The binder covers a mixed surface on its target, an uncharacterized surface protein containing fasciclin (FAS1) repeats from Hyphomicrobiales. Helices and loops of the target form a hydrophobic patch of leucine, methionine and valine, bordered by charged side chains.

The target sequence, possibly one domain of the protein: MRNHLKILAAAAVVGLGLQSAPALAAEANLWGAIETRPELSSLAEAIETAGLKETLQGDEPLTLLAPDNVAFEQLPSELEEMLKKPDSKETLAALLRHHIVEAALPTKSFDGETEVETLDGSKLTVTSIGDQLMVGEARIRKADIAASNGLIDVIDKVLVPEGLIVPASGAE

The starting 71-residue minibinder: HEDRDERERRREEALERYERRRRRRRKLQLLRLAMLLFQNMMQKDPDEDEETIKKFERILQMMLEELAAEQ

Computed backbone of the complex, before any changes:
Amino acid sequence: MRNHLKILAAAAVVGLGLQSAPALAAEANLWGAIETRPELSSLAEAIETAGLKETLQGDEPLTLLAPDNVAFEQLPSELEEMLKKPDSKETLAALLRHHIVEAALPTKSFDGETEVETLDGSKLTVTSIGDQLMVGEARIRKADIAASNGLIDVIDKVLVPEGLIVPASGAE
Amino acid sequence: HEDRDERERRREEALERYERRRRRRRKLQLLRLAMLLFQNMMQKDPDEDEETIKKFERILQMMLEELAAEQ
Repeated sequence: MRNHLKILAAAAVVGLGLQSAPALAAEANLWGAIETRPELSSLAEAIETAGLKETLQGDEPLTLLAPDNVAFEQLPSELEEMLKKPDSKETLAALLRHHIVEAALPTKSFDGETEVETLDGSKLTVTSIGDQLMVGEARIRKADIAASNGLIDVIDKVLVPEGLIVPASGAE
Repeated sequence: HEDRDERERRREEALERYERRRRRRRKLQLLRLAMLLFQNMMQKDPDEDEETIKKFERILQMMLEELAAEQ
């Protein structure tokens, strides 16, 4: 957490004439970084509902593929409503684990197509061609947001695990 | 030799097919998620209220109709 009000309060308590520089607070973990970003408020709510908060507060280096609020709005509203029900906690947790990579992977480490393994045990393809960055069918909007235990990449779609594929013959 | 207009037309047609396939894959992904949520709801609460079941059935029907319309 950095703001000038915290610096001033700390100076008042200890009587120091500190600079206007940010407070000496440690960089937030992945959970802290999410909950302070208004564009990720839907994701933050989903993480709390799914019980994955402690996973994002751990010591393991992770990369969080974070759908923003616009990405959640692209879901049919009834589907998003069902995901928020307590009875859907395990399904939501499985869905959200597909958004967590068990390594802190800077996007500059990708060239071409690379597979990464997610916390749910399945794989995602990261595609880096020119200045285009894709994860599965999602475009990365903002990459490599730093946290104390990893990175956040903001994406434009909620990722759905391939292991839940309905056969190609479709509904008809 | 194709002229420039014919090459651009072929490129636009290829992009349209690619985007159509991409939209179809996304709709299938969402349908799978909706079906999983429905199965989970029925397993945990077989007495789920009729209005909630009807809402979910409506969204499944809407998704299936959108897939059929893209054929």

All structures and changes in binding described here are computed, and none has been checked by measurement.

The binder's first helix lays Leu33 and Leu37 on the patch formed by target Leu79, Met82, Leu83 and Val160, while its Arg22, Arg25 and Arg26 meet the border around target Glu137 and Lys157. The second helix rests Phe56 on target Met82 and Ile59 on target Glu78. Each design mutates the baseline, meaning the best binder so far.

## Design 1: Arg32, Leu33 and Asp45

If Arg32 to Trp, Leu33 to Ile and Asp45 to Asn are applied to the binder, binding is predicted to go down. In the baseline, Leu33 sits against target Leu79, Leu83 and Val160, Arg32 grazes target Glu162, and loop residue Asp45 lies near the like charge of target Asp87. The variant cannot be placed reliably on the target, so its contacts offer no explanation.

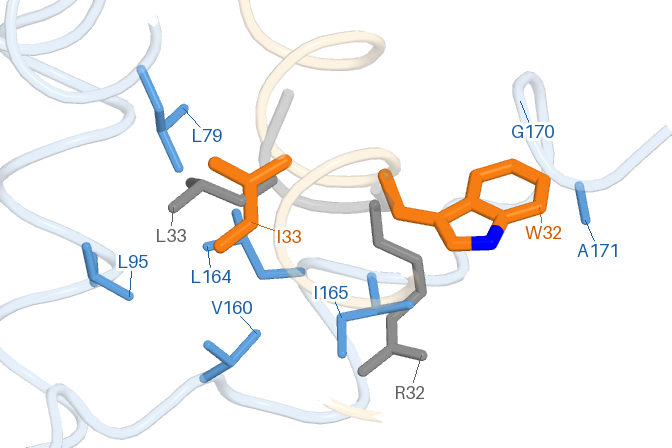
Leu33 to Ile and Arg32 to Trp near target Leu79, Val160 and Leu164, with old side chains gray, new ones orange and target residues blue. Each close-up shows one of several predicted models, with close polar atoms joined by dashes; the description keeps to bonds found in a majority of the models.

## Design 2: Arg11, Tyr18 and Phe56

With Arg11 to Asp, Tyr18 to Trp and Phe56 to Tyr, affinity is estimated to be higher than the baseline's. Neither Arg11 nor Tyr18 holds a lasting contact, but Asp11 meets target Gly130 and the broader Trp18 ring covers target Met134, Glu137 and Arg139. Tyr56 keeps target Met82 and adds Glu78, while binder Ala14 and Leu15 settle against target Ile129. The longer footprint of the first helix probably helps, though no mutation can be credited alone. All three carry forward.

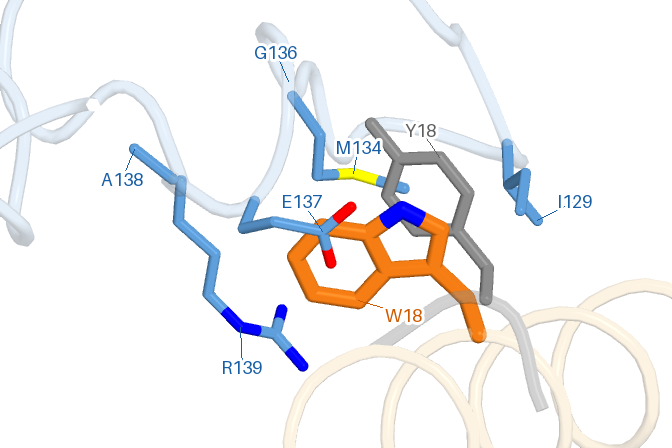
Tyr18 to Trp near target Met134, Glu137 and Arg139, with the old binder laid onto the new pose.

## Design 3: Trp18, Leu33 and Leu37

Applying Trp18 to Leu, Leu33 to Tyr and Leu37 to Met yields a binder predicted to be far looser. No dependable pose emerges. Leucine may cover too little of the tryptophan's site, or tyrosine may crowd target Val160, or methionine may fit poorly where Leu37 meets target Met82, Leu83 and Thr91. The baseline stays.

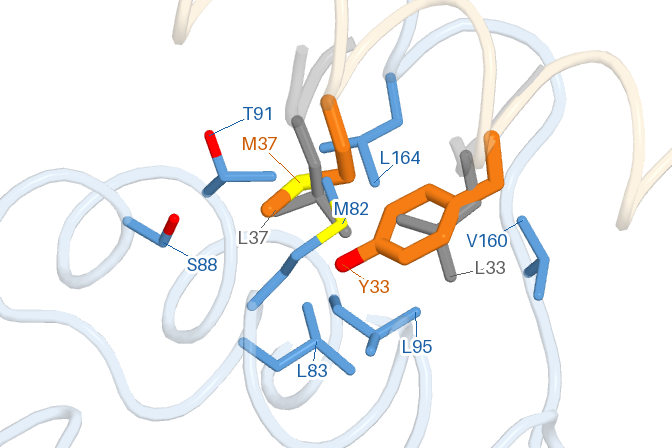
Leu33 to Tyr and Leu37 to Met near target Met82, Leu83, Thr91 and Val160.

## Design 4: Glu19, Arg25 and Thr52

Glu19 to Lys, Arg25 to Asn and Thr52 to Ser are flagged in the prediction as probably looser than the baseline. Reversing the charge at position 19 removes a salt bridge to target Arg139. Asn25 offers target Glu137 a hydrogen bond in place of arginine's packing and salt bridge, and Ser52 loses a glancing contact with target Lys85. The lost charge pairs are the likely cost, and the mutations are dropped.

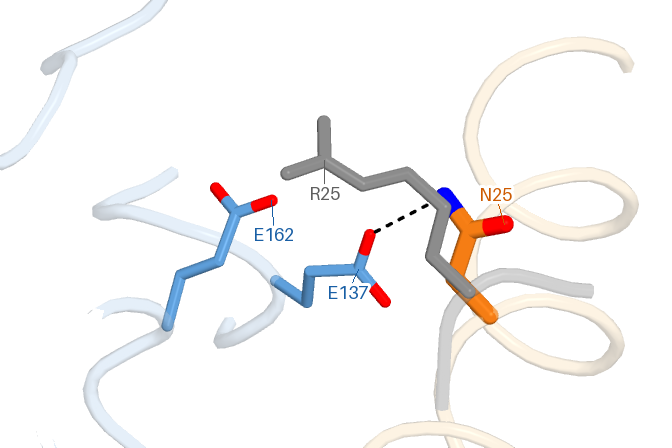
Arg25 to Asn beside target Glu137 and Glu162.

## Design 5: Gln61

If Gln61 to His is applied, binding is expected to stay flat. Neither side chain engages the target from this spot on the second helix, which probably explains the indifference. Gln61 stays.

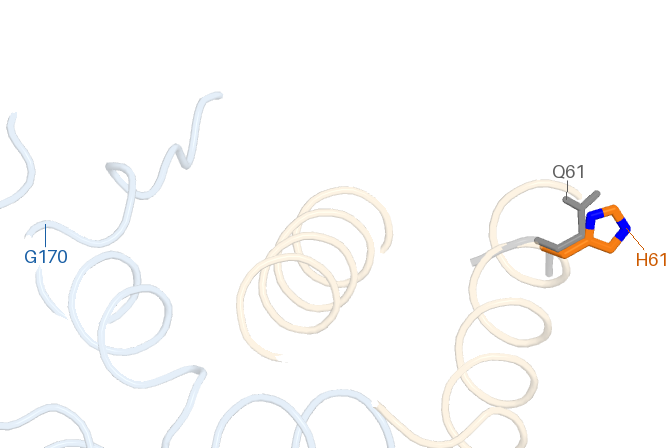
Gln61 to His with target Gly170.

## Design 6: Trp18, Arg32 and Lys44

The variant with Trp18 to Tyr, Arg32 to Gln and Lys44 to Asp has an estimated affinity below the baseline's. Tyr18 touches target Ile129 and Met134 and hydrogen-bonds to the Gly136 backbone, but gives up Glu137 and Arg139. Asp44 loses lysine's salt bridge to target Glu90 and puts a negative charge beside target Asp87. Either change could hurt, whereas position 32 has no stable contact before or after. None is kept.

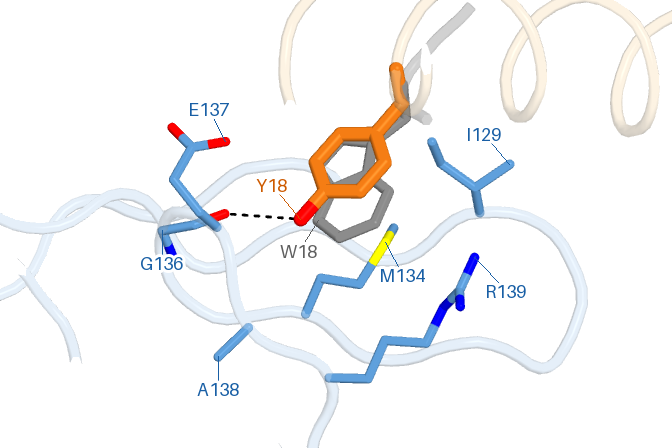
Trp18 to Tyr near target Ile129, Met134, Gly136 and Glu137.

## Design 7: Ala14, Leu37 and Phe38

Ala14 to Phe, Leu37 to Ile and Phe38 to Leu yield a binder modelled as equivalent to the baseline. Phe14 adds target Thr127, Ile37 trades target Thr91 for Leu79, and Leu38 no longer brushes target Met82. Binder Asp11 and Leu15 also lose some packing. Gains and losses appear to cancel, and the baseline stands.

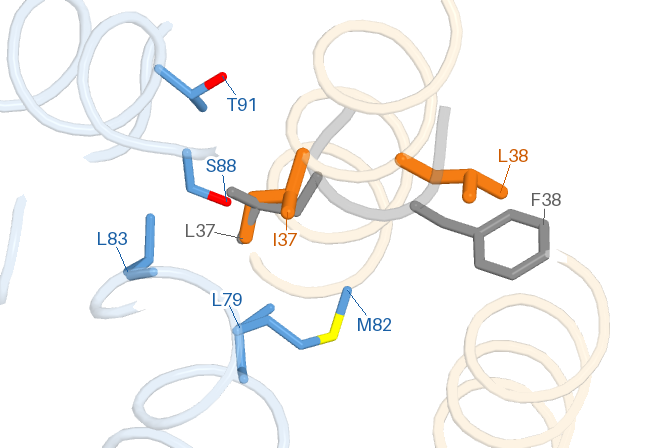
Leu37 to Ile and Phe38 to Leu near target Leu79, Met82 and Leu83.

## Design 8: Leu15

Leu15 to Thr is flagged as probably looser than the baseline in computed binding. Leucine reaches from the first helix to Ile129, Gln132 and Met134 on the target's strands, while the shorter, more polar threonine holds none of them. Binder Asp11 and Tyr56 lose contacts too. As a lone mutation, this suggests that position 15 needs hydrophobic reach, and Leu15 stays.

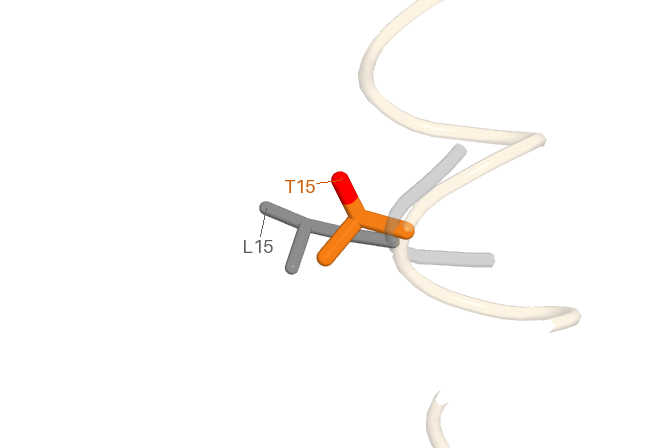
Leu15 to Thr, with the old binder laid onto the new pose and no target residue close enough to draw.

## Design 9: Leu28, Leu33 and Leu37

If Leu28 to Lys, Leu33 to His and Leu37 to Ile are applied, predicted binding falls sharply. The variant has no trustworthy pose to inspect. Leu28 lies outside the interface and Ile37 is tolerated in design 7, so suspicion falls on polar histidine replacing the leucine against target Val160. All three are dropped.

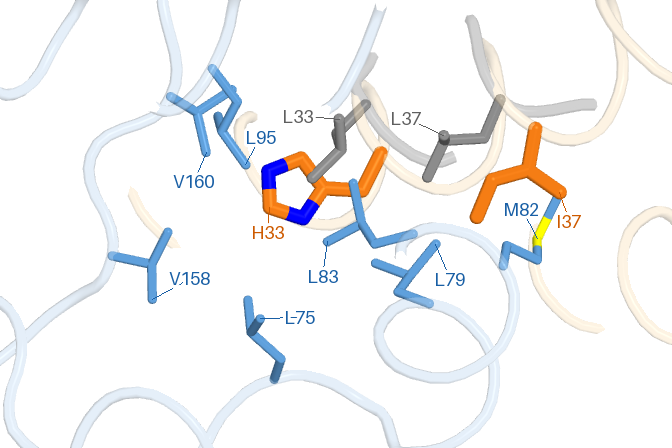
Leu37 to Ile and Leu33 to His near target Leu79, Met82 and Val160, with the variant laid onto the earlier design's pose.

## Design 10: Asp11, Ala34 and Lys44

With Asp11 to Asn, Ala34 to Gly and Lys44 to Arg, affinity is estimated to be close to the baseline's. Asn11 keeps target Gly130 and adds Ile129, while Gly34, lacking alanine's methyl group, only skims target Leu79. Arg44 preserves the positive charge and the contacts with target Asp87, though not the Glu90 salt bridge. These modest trades seem to balance, and the baseline is unchanged.

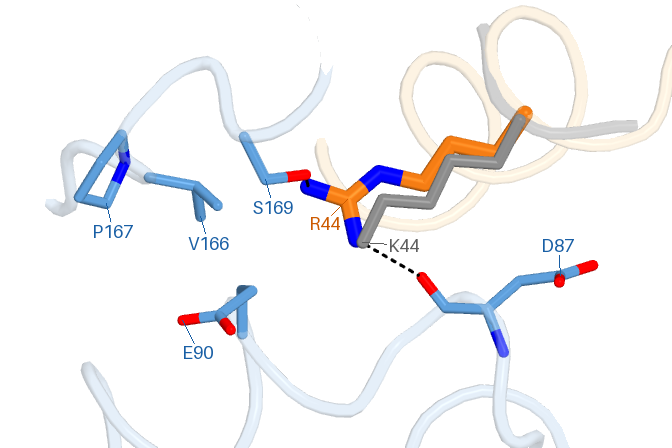
Lys44 to Arg near target Asp87 and Glu90.

## Design 11: Arg22 and Arg26

Arg22 to Asn and Arg26 to Ser, applied together, yield a binder predicted to be tighter. Arg22 pairs with target Asp156 but also lies near the positive target residues Arg139 and Lys157. Neutral Asn22 keeps the hydrogen bond to the target's Glu137 backbone. Ser26 gives up a bond to the target's Val158 backbone and forms one to Lys157. Less positive charge and bulk here may outweigh the lost contacts. Both mutations carry forward.

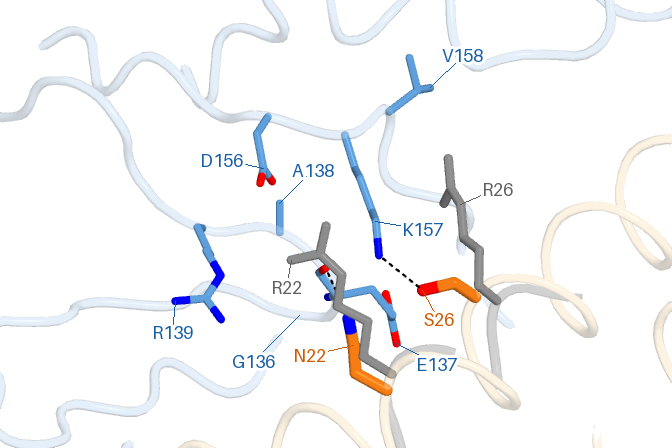
Arg22 to Asn and Arg26 to Ser near target Glu137, Arg139 and Lys157.

## Design 12: Ile59

The prediction flags Ile59 to Ala as probably tighter than the baseline. Both side chains touch target Glu78, so the differences lie elsewhere: binder Phe38 gains target Met82, and binder Met41 and Glu48 gain target Lys85, while binder Ala34 and Leu36 lose some packing. The smaller residue may let the second helix settle more comfortably against the target. Ala59 joins the baseline.

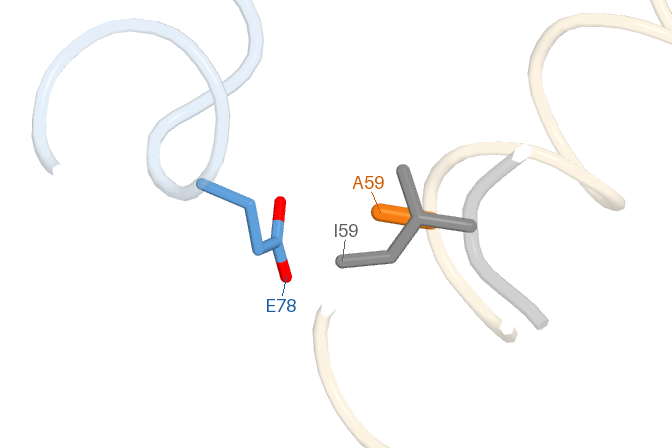
Ile59 to Ala beside target Glu78.

## Design 13: Leu33, Leu36 and Glu48

If Leu33 to Ile, Leu36 to Asn and Glu48 to Arg are applied, binding is predicted to drop steeply. Ile33 stays on the hydrophobic patch but exchanges target Leu95 for Leu164. Polar Asn36 loses leucine's packing against target Leu164, and Arg48, in the binder's loop, breaks the salt bridge to target Lys85. Each could contribute, and none is kept.

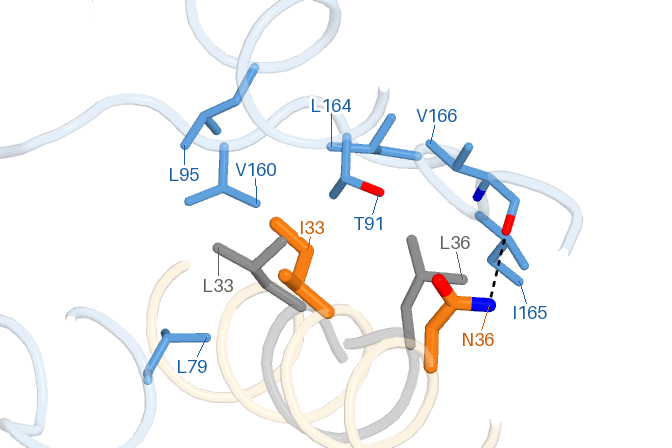
Leu33 to Ile and Leu36 to Asn near target Leu79, Leu95, Val160 and Leu164.

## Design 14: Asn22 and Glu57

The variant with Asn22 to Arg and Glu57 to Gln has an estimated affinity close to the baseline's. Arg22 recovers both its salt bridge to target Asp156 and its proximity to target Arg139 and Lys157, so attraction and repulsion may offset each other. Position 57 stays off the interface. Removing Arg22 is therefore unlikely to explain design 11 by itself. The baseline holds.

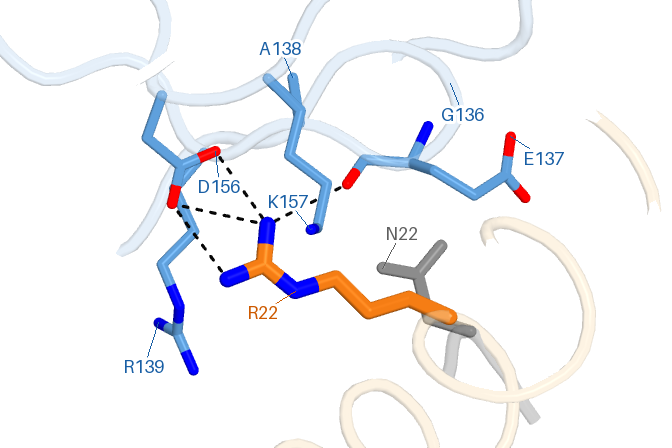
Asn22 to Arg near target Glu137, Arg139, Asp156 and Lys157.

## Design 15: Arg32 and Met63

Arg32 to Lys with Met63 to Ile is flagged as probably looser in modelled binding. Lys32 turns a faint contact with target Glu162 into a salt bridge. However, Ile63 only grazes target Pro76, where methionine packs, and binder Leu33 loses target Leu79 and Leu95. A new charge pair apparently does not repay the lost hydrophobic packing, and both mutations are dropped.

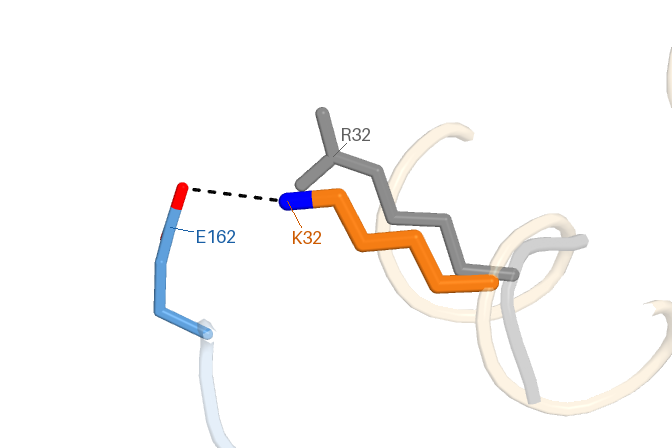
Arg32 to Lys beside target Glu162.

## Design 16: Ser26 and Ala34

If Ser26 to Arg and Ala34 to Thr are applied, binding is expected to stay level. Arg26 regains its hydrogen bond to the target's Val158 backbone and pairs with target Glu137, but binder Arg25 loses that same partner. Thr34 makes firmer contact with target Met82. The salt bridge seems merely to change hands, and the baseline stays.

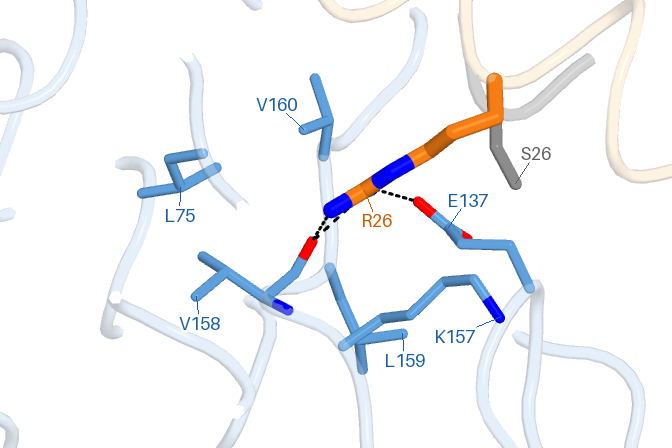
Ser26 to Arg near target Glu137, Lys157 and Val158.

## Design 17: Ser26, Gln29 and Leu30

With Ser26 to Thr, Gln29 to Leu and Leu30 to Tyr, affinity is estimated to exceed the baseline's. Leu30 hardly reaches the target, whereas Tyr30 lies against target Leu75, Leu79, Val158 and Val160 and hydrogen-bonds to the Val158 backbone. Tyrosine suits such a site, offering a ring for the nonpolar side chains and a hydroxyl for the backbone. Leu29 keeps target Val160 and adds Glu137, and Thr26 packs against target Lys157 instead of hydrogen-bonding to it. The credit cannot be divided, and all three carry forward.

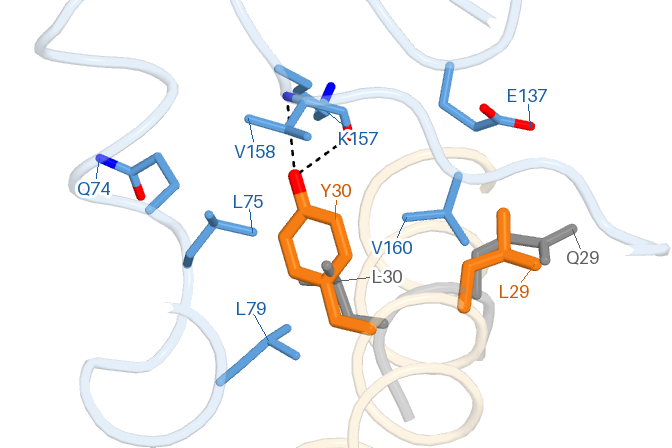
Leu30 to Tyr and Gln29 to Leu near target Leu75, Leu79, Val158 and Val160.

## Design 18: Leu36 and Tyr56

Leu36 to Met and Tyr56 to Glu yield a binder predicted to be much looser. Met36 retains the contact with target Leu164. Tyr56 spreads across target Glu78, Glu81, Met82 and Lys85 and hydrogen-bonds to Glu81, whereas Glu56 manages only Met82 packing and a Lys85 salt bridge. Losing the ring and bringing an acid toward the target's glutamates is the likelier cause. Neither mutation is kept.

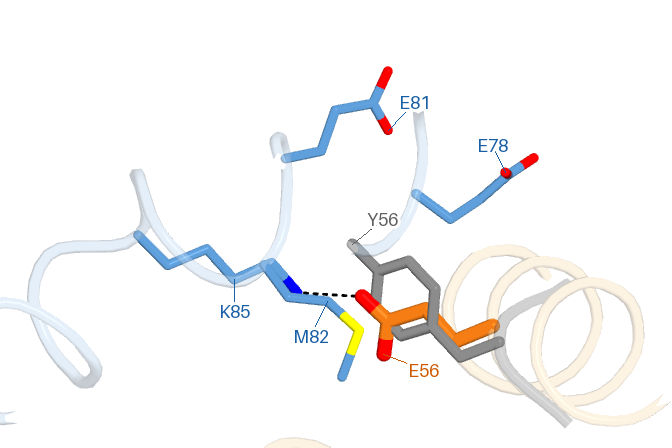
Tyr56 to Glu near target Glu78, Glu81, Met82 and Lys85.

## What this target wants

The best binder overall is design 17, which has a confidently modelled interface and is predicted to bind far better than the start. It carries Asp11, Trp18, Asn22, Thr26, Leu29, Tyr30, Tyr56 and Ala59.

Its sequence: HEDRDERERRDEEALERWERRNRRRTKLLYLRLAMLLFQNMMQKDPDEDEETIKKYERALQMMLEELAAEQ

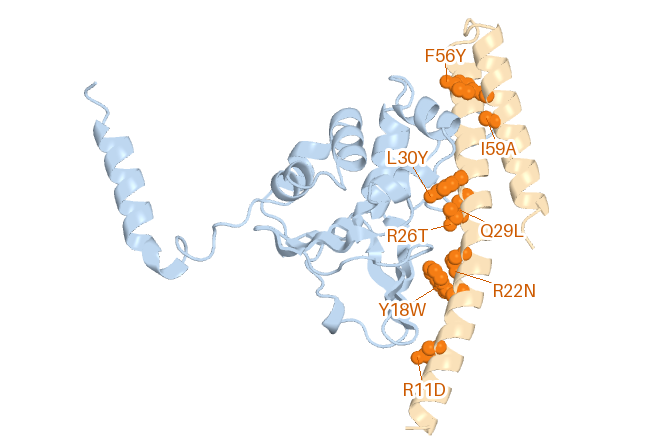
The final complex, with the target pale blue, the binder pale orange and side chains that differ from the start as orange spheres.

The predictions favor a nonpolar center on the binder's first helix, with leucines at 33, 36 and 37 on the target's hydrophobic patch and Leu29 and Tyr30 alongside. Earlier in that helix, they favor Leu15 and the broad ring of Trp18 around target Met134. On the second helix, they favor tyrosine at 56, a small side chain at 59 and possibly methionine at 63.

At the border, the better designs keep acidic residues at binder positions 19 and 48 and basic ones at 25 and 44. Small polar residues suit 22 and 26, although designs restoring either arginine fare about the same. The predictions argue against reversing the border charges, placing short polar residues at 15 or 36, or putting an acid at 56. Every design that replaces Leu33 also fares worse, though this warning, like most of the others, rests on mutations made in combination.